The target is a HEPN domain-containing protein from Cytophagales.

Target sequence: MNDIIAKYLERAESALDAADVLLENDQNLALANRSYYAIFYCICALLLTERIVTKKHEGARVKFHELFVKTGRFSKDAGRMLERNFEARQSADYDMETEITKEQAQLLLHDARAFYQLTLDYFTQHPPVENQ

Starting minibinder sequence: GLQKVYEHQLEEYNKLVAGAAEYRAIVEDAKSNGEEDDKDDEDMYQLLQTMASDLAKLLKALEQLLIEEASGGGTKAARRKAQ

Predicted complex (target, then binder):
């Protein structure tokens, strides 16, 4: 379990690094994808502390809200970070006419970095070695 | 920078493709044996395929940026790496 959590967090960080490069190169649609995946990987790691293995995007989204936002373990603002990034990724995938401005891309990346930090802070307070 | 990010994402892509192939084999073996219990394996296969597909799109974008960098258009990416 700890190795898998660490791998998810490494993937989240890698997605953020890619998003930085994409922002610099005005690749805002690709950035929205990587920004969402940074949050998604954080959620995968968090759900493993509840012994939930993520198998679907929607399932992970629902369980995160149920187990972490509704309970107050993460703020409602963190839930909004996820929802903004999920909606941006969905729009980019399903509507080929979608445009994401630089300002929107910066907001999405800001959400993802904040979510990643909140996730790291959570694991500092709840070390994963206790209850695999 | 850009080259290192590309290499990391390519490595992840290859891992996702390999993992998806393993789950596909599990699902196909269950079907050959007439087994019904593979919904979780099918879900995992589809998730890994979606993740791989998204990384393939990312890799294509990064390859184009690398081509532009080699053609003298990549000064911007080099400056970001230096910071």
């Amino acid at each position: 379990m700890n190795d898998i959590i660490a791998k998810y967090l490494e993937r989240a960080e890698s997605a953020l690094d890619a998003a930085d490069v994409l922002l610099e190169n005005d690749q805002n649609l690709a950035l929205a994808n990587r920004s969402y995946y940074a949050i998604f990987y954080c959620i995968c790691a968090l759900l493993l502390t509840e012994r939930i293995v993520t198998k679907k995007h929607e399932g992970a989204r629902v369980k995160f809200h149920e187990l972490f936002v509704k309970t107050g373990r993460f703020s409602k603002d963190a839930g909004r970070m996820l929802e903004r990034n999920f909606e941006a990724r969905q729009s980019a995938d399903y509507d080929m006419e979608t445009e994401i401005t630089k300002e929107q891309a910066q907001l999405l990346l800001h959400d993802a970095r904040a979510f990643y930090q909140l996730t790291l802070d959570y694991f500092t307070q709840h070390p994963p070695v206790e209850n695999q | 920078g850009l080259q290192k990010v590309y290499e990391h994402q390519l490595e992840e892509y290859n891992k996702l493709v390999a993992g998806a192939a393993e789950y596909r084999a599990i699902v196909e073996d269950a079907k050959s044996n007439g087994e019904e219990d593979d919904k979780d394996d099918e879900d995992m296969y589809q998730l890994l395929q979606t993740m791989a597909s998204d990384l393939a799109k990312l890799l294509k974008a990064l390859e184009q940026l690398l081509i532009e960098e080699a053609s003298g258009g990549g000064t911007k990416a080099a400056r970001r790496k230096a910071q």

Every structure and effect on binding described here comes from computation, not experiment.

How would you classify the binder substitution methionine 51 to phenylalanine: affinity-enhancing, affinity-reducing or neutral?

Result: Strongly affinity-reducing, by prediction. In the starting design, Met51 on the binder's second helix rests against the target's Tyr37 and Tyr41. The mutant cannot be placed reliably on the target, perhaps because a rigid ring does not fit where flexible methionine does. The starting design remains the running best.

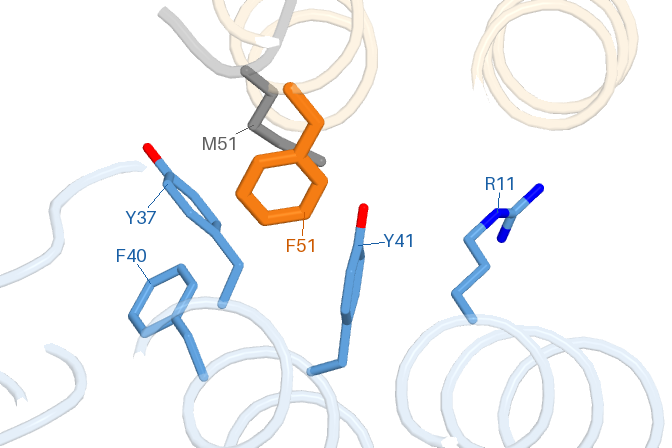
Methionine 51 to phenylalanine, with the old side chain in gray, the new one in orange, and target Arg11, Tyr37, Phe40 and Tyr41 in blue. Here and below, any dashes link polar atoms that lie close in one sampled model; the text goes by what most predictions agree on, which may be fewer bonds.

Can you order aspartate 43 to glutamate with arginine 80 to lysine without worrying about losing binding?

Result: No, predicted binding drops. On the second helix, binder Glu43 keeps the salt bridge that Asp43 makes with target Lys56. Position 80, on the third helix, has no lasting contact with either side chain. Both substitutions preserve charge, and the contacts do not explain the loss.

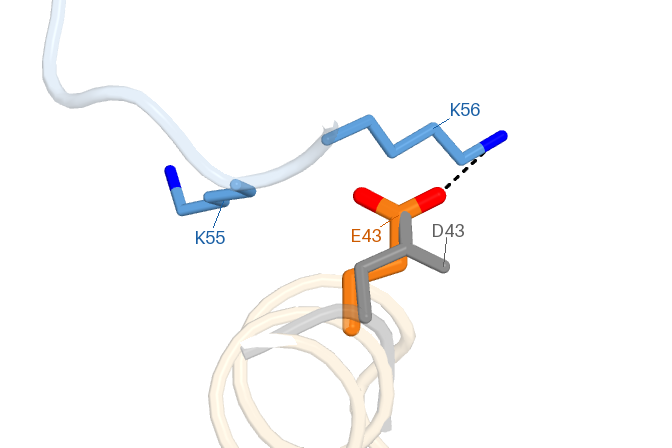
Aspartate 43 to glutamate, beside target Lys55 and Lys56.

What is the expected affinity change for leucine 65 to asparagine?

Result: A large decrease. Binder Leu65, on the second helix, lies against target Asn25 and Gln27, and the mutant has no dependable bound model. Polar neighbours do not necessarily call for a polar partner: leucine may supply useful packing surface, and it also favors a helix more than asparagine does.

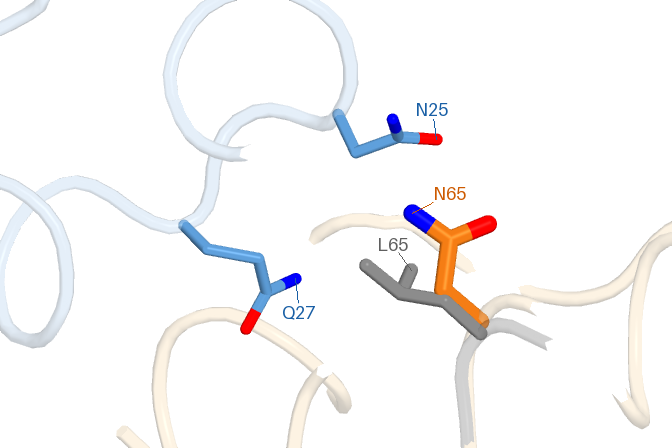
Leucine 65 to asparagine, overlaid on the earlier pose near target Asn25 and Gln27.

If leucine 47 to phenylalanine and leucine 55 to isoleucine were made together, would binding suffer?

Result: Yes, it is predicted to suffer. Both sit on the second helix. Binder Phe47 meets the same target residues as Leu47 (Phe40, Thr54, Lys55 and His57), while position 55 only grazes target Arg34 before and after. A poorer shape match is plausible, but neither substitution can be singled out.

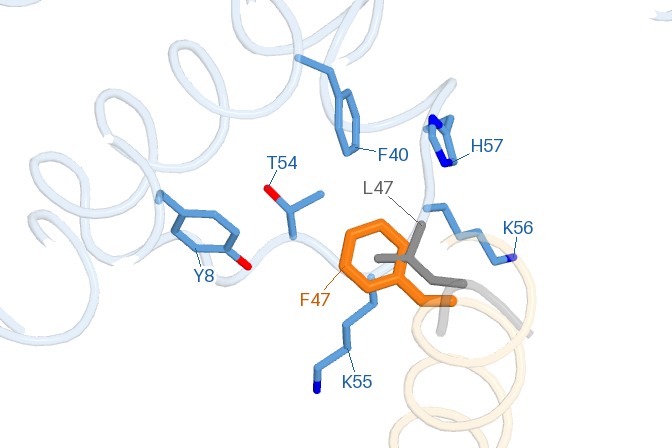
Leucine 47 to phenylalanine, among target Phe40, Thr54, Lys55 and His57.

Is the mutant combining leucine 65 to histidine and lysine 76 to alanine affinity-enhancing, affinity-reducing or neutral?

Result: Affinity-reducing in the prediction, and by a wide margin. In the running best, binder Leu65 touches target Asn25 and Gln27, and Lys76 on the binder's third helix forms a salt bridge with target Asp26. No trustworthy complex emerges for the mutant. Altered packing, the missing charge or both could be responsible.

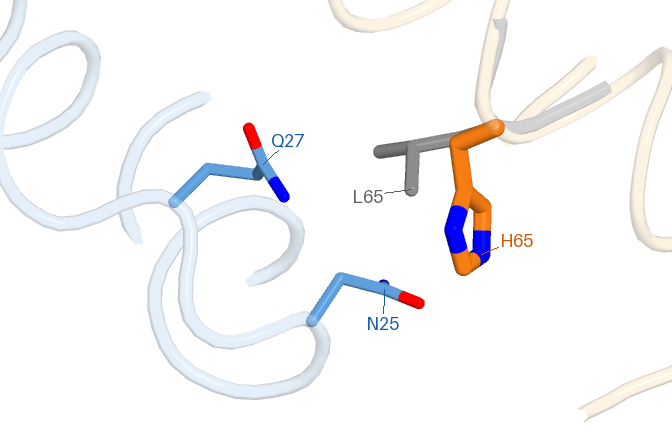
Leucine 65 to histidine, overlaid on the earlier pose near target Asn25 and Gln27.

Could you order glutamine 9 to histidine plus leucine 47 to glutamate and count on keeping binding?

Result: No, binding is expected to drop. On the first helix, binder His9 touches target Ser14 but lacks the hydrogen bond Gln9 makes to it. Binder Glu47 contacts and hydrogen-bonds to target His57, yet gives up leucine's packing against Phe40, Thr54 and Lys55. A new polar bond may be poor payment for that packing, though either substitution could contribute.

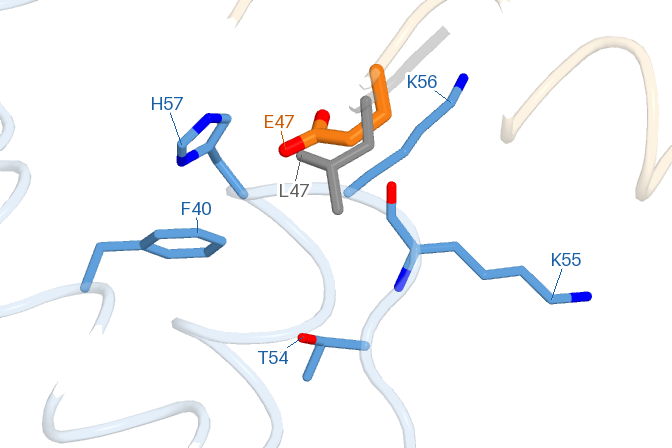
Leucine 47 to glutamate, among target Phe40, Thr54, Lys55 and His57.

What change in affinity would you expect from aspartate 43 to tryptophan?

Result: A large predicted decrease. Binder Asp43 pairs with the positive charge of target Lys56, which a bulky, neutral tryptophan cannot do in the same way. The mutant's position on the target is uncertain, so lost charge pairing and crowding are only possible explanations.

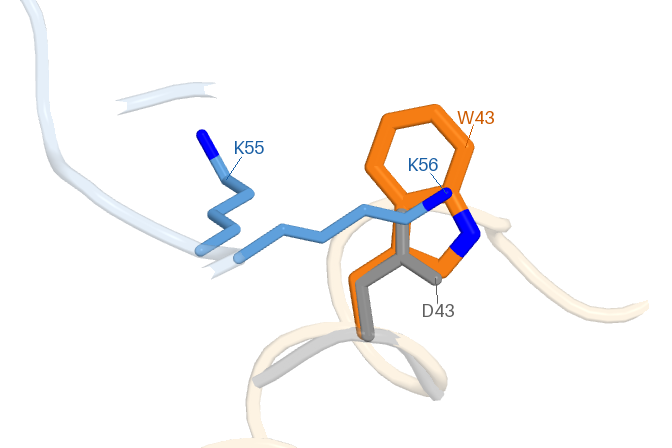
Aspartate 43 to tryptophan, overlaid on the earlier pose near target Lys55 and Lys56.

Would binding suffer if you changed leucine 2 to phenylalanine?

Result: Yes, modelled binding suffers. At the start of the first helix, binder Leu2 only brushes target Val21, whereas Phe2 lies against both Val21 and Asn25. These contacts do not account for the decline, a reminder that touching more of the target need not improve a design.

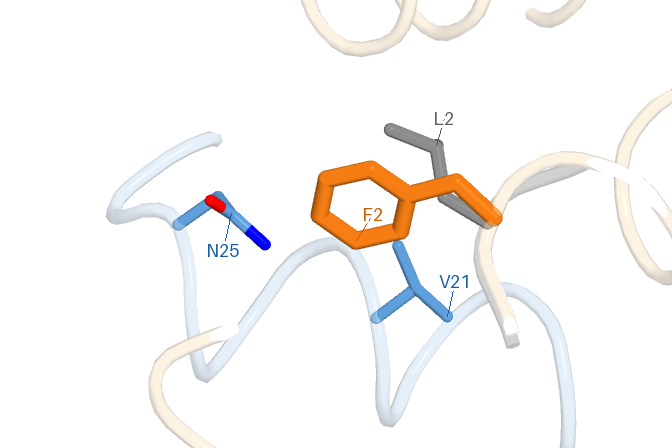
Leucine 2 to phenylalanine, beside target Val21 and Asn25.

Which class fits leucine 47 to tyrosine with arginine 80 to tyrosine: affinity-enhancing, affinity-reducing or neutral?

Result: Sharply affinity-reducing, as computed. Binder Tyr47 retains the contacts with target Phe40, Thr54, Lys55 and His57, and position 80 still has no stable partner, so the contacts give no clear cause. Mutants with phenylalanine, glutamate or tyrosine at 47 all fall behind, suggesting that this site prefers a compact aliphatic side chain, although each carries a second substitution.

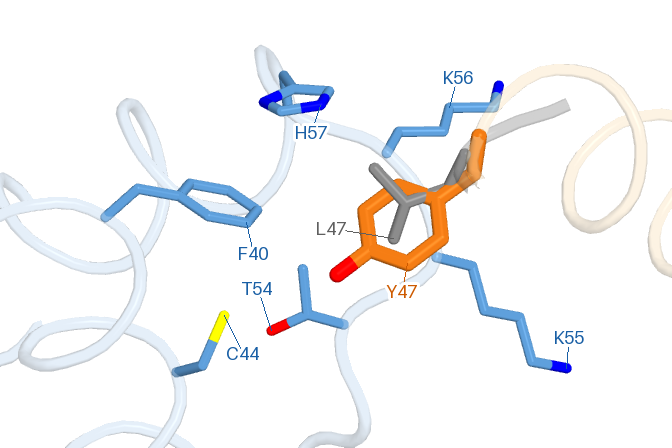
Leucine 47 to tyrosine, among target Phe40, Cys44, Thr54, Lys55 and His57.

Is aspartate 40 to glutamate's amide, glutamine, safe to order as far as binding goes?

Result: No, predicted binding falls steeply. Binder Asp40, early in the second helix, leans on target Lys55, and the mutant yields no convincing bound arrangement. A short, negatively charged side chain may suit that lysine better than a longer, neutral one.

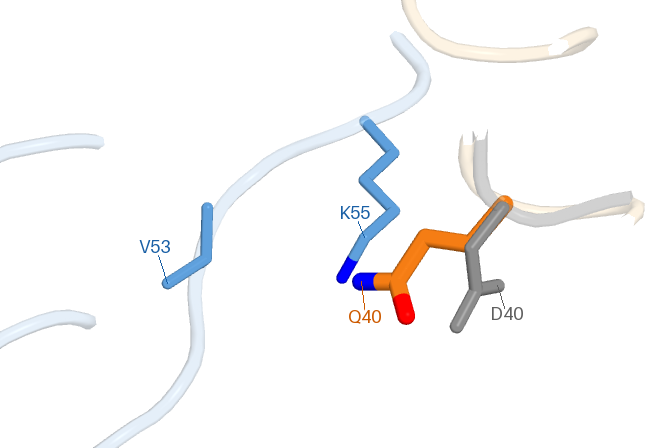
Aspartate 40 to glutamine, overlaid on the earlier pose near target Val53 and Lys55.

What is the expected effect on affinity of alanine 61 to valine?

Result: An increase. Binder Ala61, on the second helix, makes no consistent contact, while Val61 reaches target Gln27. Its additional methyl groups probably fill unused space between the proteins. This mutant becomes the running best, and Val61 is carried forward.

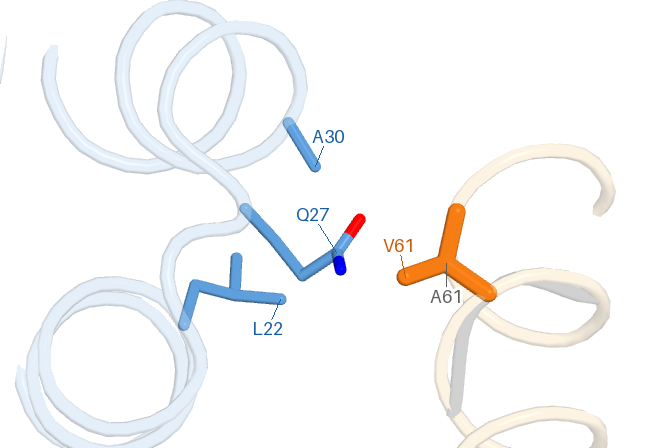
Alanine 61 to valine, beside target Leu22, Gln27 and Ala30.

If you now changed leucine 58 to phenylalanine, would binding suffer?

Result: Yes, badly, according to the prediction. Phe58 on the binder's second helix contacts target Leu22 and Arg34, as leucine does, but the binder shifts. New contacts form elsewhere, while binder His8 loses a hydrogen bond to target Ser14 and binder Asp40 leaves target Lys55. The ring may be too bulky to fit without disturbing the wider interface.

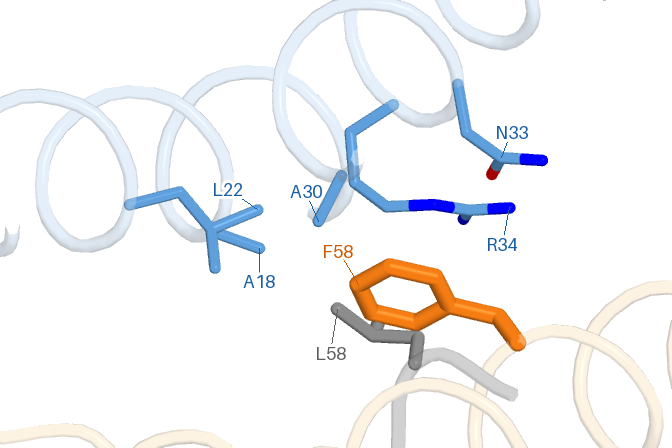
Leucine 58 to phenylalanine, among target Leu22, Ala30, Asn33 and Arg34.

Would you call aspartate 40 to isoleucine affinity-enhancing, affinity-reducing or neutral?

Result: Affinity-reducing, as modelled. In the running best, binder Asp40 both touches target Lys55 and forms a salt bridge with it; Ile40 holds no steady contact. The salt bridge from binder Glu12 to target Arg11 also disappears. Together with the glutamine mutant, this suggests that negative charge is useful at position 40.

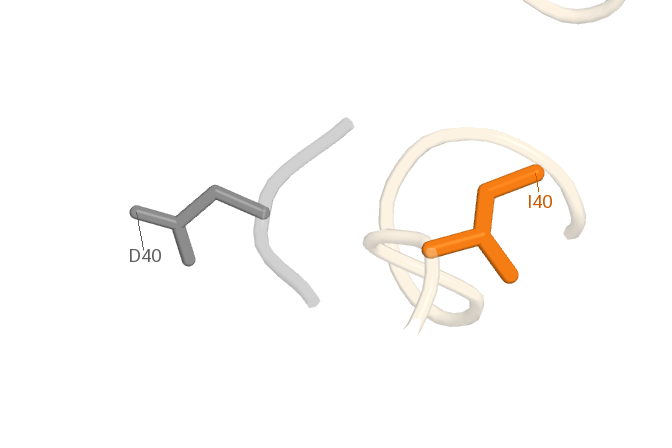
Aspartate 40 to isoleucine, with the earlier binder overlaid on the new pose and no target residue near enough to draw.

Can you order leucine 55 to valine with leucine 65 to phenylalanine without putting binding at risk?

Result: No, a large loss is predicted. Beforehand, binder Leu55 skims target Arg34 and binder Leu65 rests on target Asn25; afterwards, the complex is too uncertain to read. The two effects cannot be separated, but asparagine, histidine and phenylalanine at 65 all accompany large losses, which points to a preference for leucine.

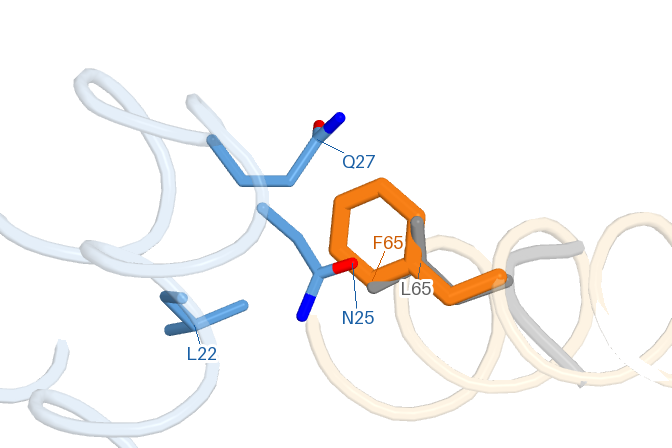
Leucine 65 to phenylalanine, overlaid on the earlier pose near target Leu22, Asn25 and Gln27.

How is affinity expected to change with aspartate 54 to glutamate?

Result: It is predicted to decrease. Binder Asp54, midway along the second helix, touches target Asn33, hydrogen-bonds to Tyr37 and forms a salt bridge with Arg89, close to the like-charged Asp93. Glu54 keeps these partners, hydrogen-bonding to Asn33 but no longer packing against it, while binder His8 loses its bond to target Ser14. The longer side chain may fit this polar cluster less comfortably.

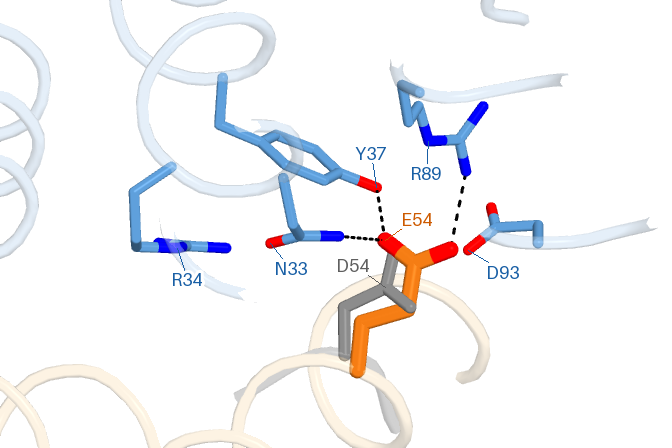
Aspartate 54 to glutamate, among target Asn33, Tyr37, Arg89 and Asp93.

If lysine 15 to glutamate and aspartate 37 to valine were both made, would binding suffer?

Result: No, predicted binding actually improves. On the first helix, binder Lys15 has no stable partner, whereas Glu15 forms salt bridges with target Lys7 and Arg11. Binder Glu12 trades its bridge to Arg11 for a hydrogen bond to target Tyr41. Binder position 37, in a loop, has no regular contact either way. Charge complementarity is the likeliest explanation, though no mutant isolates it. Both substitutions join Val61 in the new running best.

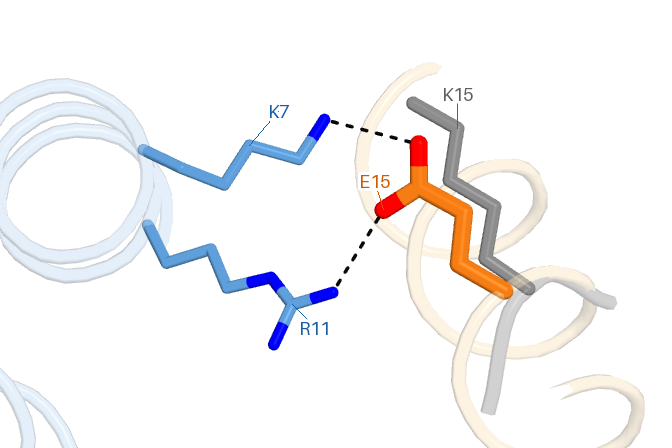
Lysine 15 to glutamate, beside target Lys7 and Arg11.

Does leucine 2 to glutamate count as affinity-enhancing, affinity-reducing or neutral?

Result: About neutral, by prediction. Where binder Leu2 scarcely reaches target Val21, Glu2 lies against it and hydrogen-bonds to target Asn25. Near the end of a helix, that bond may simply replace one with water. The running best keeps Leu2.

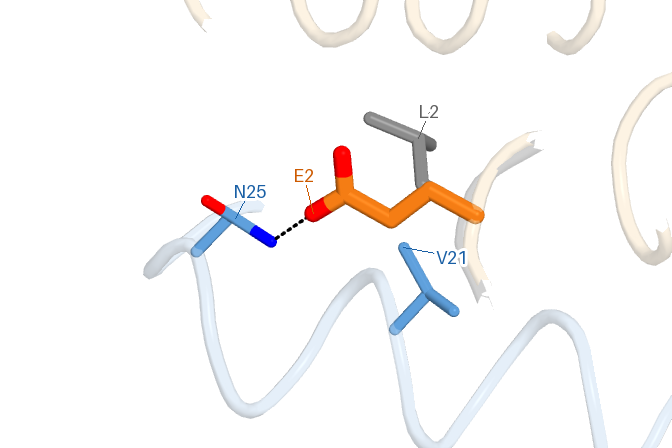
Leucine 2 to glutamate, beside target Val21 and Asn25.

Can you order leucine 58 to glutamate with glycine 74 to leucine without worrying about binding?

Result: Yes, predicted binding holds roughly steady. Binder Glu58 gives up leucine's contact with target Leu22 but lies along Ala30, Asn33 and Arg34, forming a salt bridge with the arginine. Binder Asp54 loses its hold on target Asn33, and binder loop position 74 has no lasting contact before or after. Gains and losses may cancel, and neither substitution is kept.

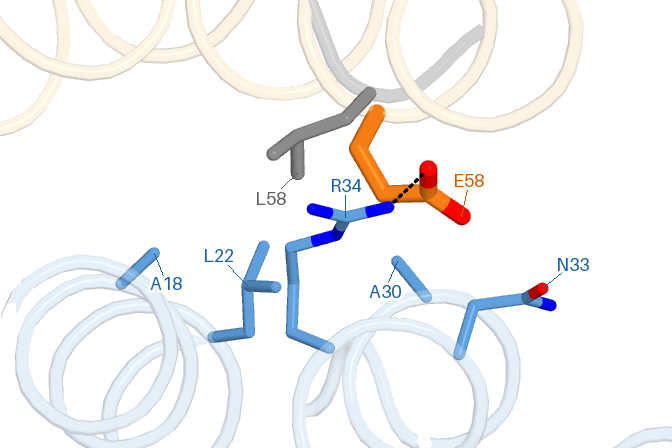
Leucine 58 to glutamate, among target Leu22, Ala30, Asn33 and Arg34.

The best design overall carries lysine 15 to glutamate, aspartate 37 to valine and alanine 61 to valine. Its interface is modelled with confidence, and it is predicted to bind far better than the starting design.

Final sequence: GLQKVYEHQLEEYNELVAGAAEYRAIVEDAKSNGEEVDKDDEDMYQLLQTMASDLAKLLKVLEQLLIEEASGGGTKAARRKAQ

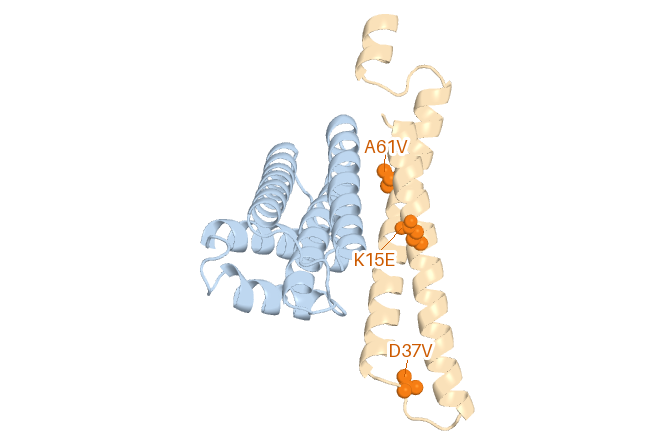
The whole final complex, with the target in pale blue, the binder in pale orange and the side chains that differ from the start as orange spheres.

The predictions favor a binder whose second helix lays moderately sized, nonaromatic side chains along the target: Leu47 against target Phe40, Thr54, Lys55 and His57, Met51 against target Tyr37, Phe40 and Tyr41, Val61 against target Gln27, and Leu65 against target Asn25. Binder position 58, beside target Arg34, takes leucine and appears to tolerate glutamate.

They also favor acidic side chains facing the target's basic ones. On the first helix, that means Glu15 opposite target Lys7 and Arg11, accompanied by hydrogen bonds from binder Gln9 and Glu12 to target Ser14 and Tyr41. On the second, it means short aspartates at 40, 43 and 54, opposite target Lys55, Lys56 and Arg89 respectively.

The predictions argue against removing those aspartates' charge or lengthening them, against replacing binder Leu65, and against aromatic rings at binder positions 2, 51, 58 and probably 47. Modestly filling a gap and matching a nearby charge look more promising than adding bulk where the proteins already meet.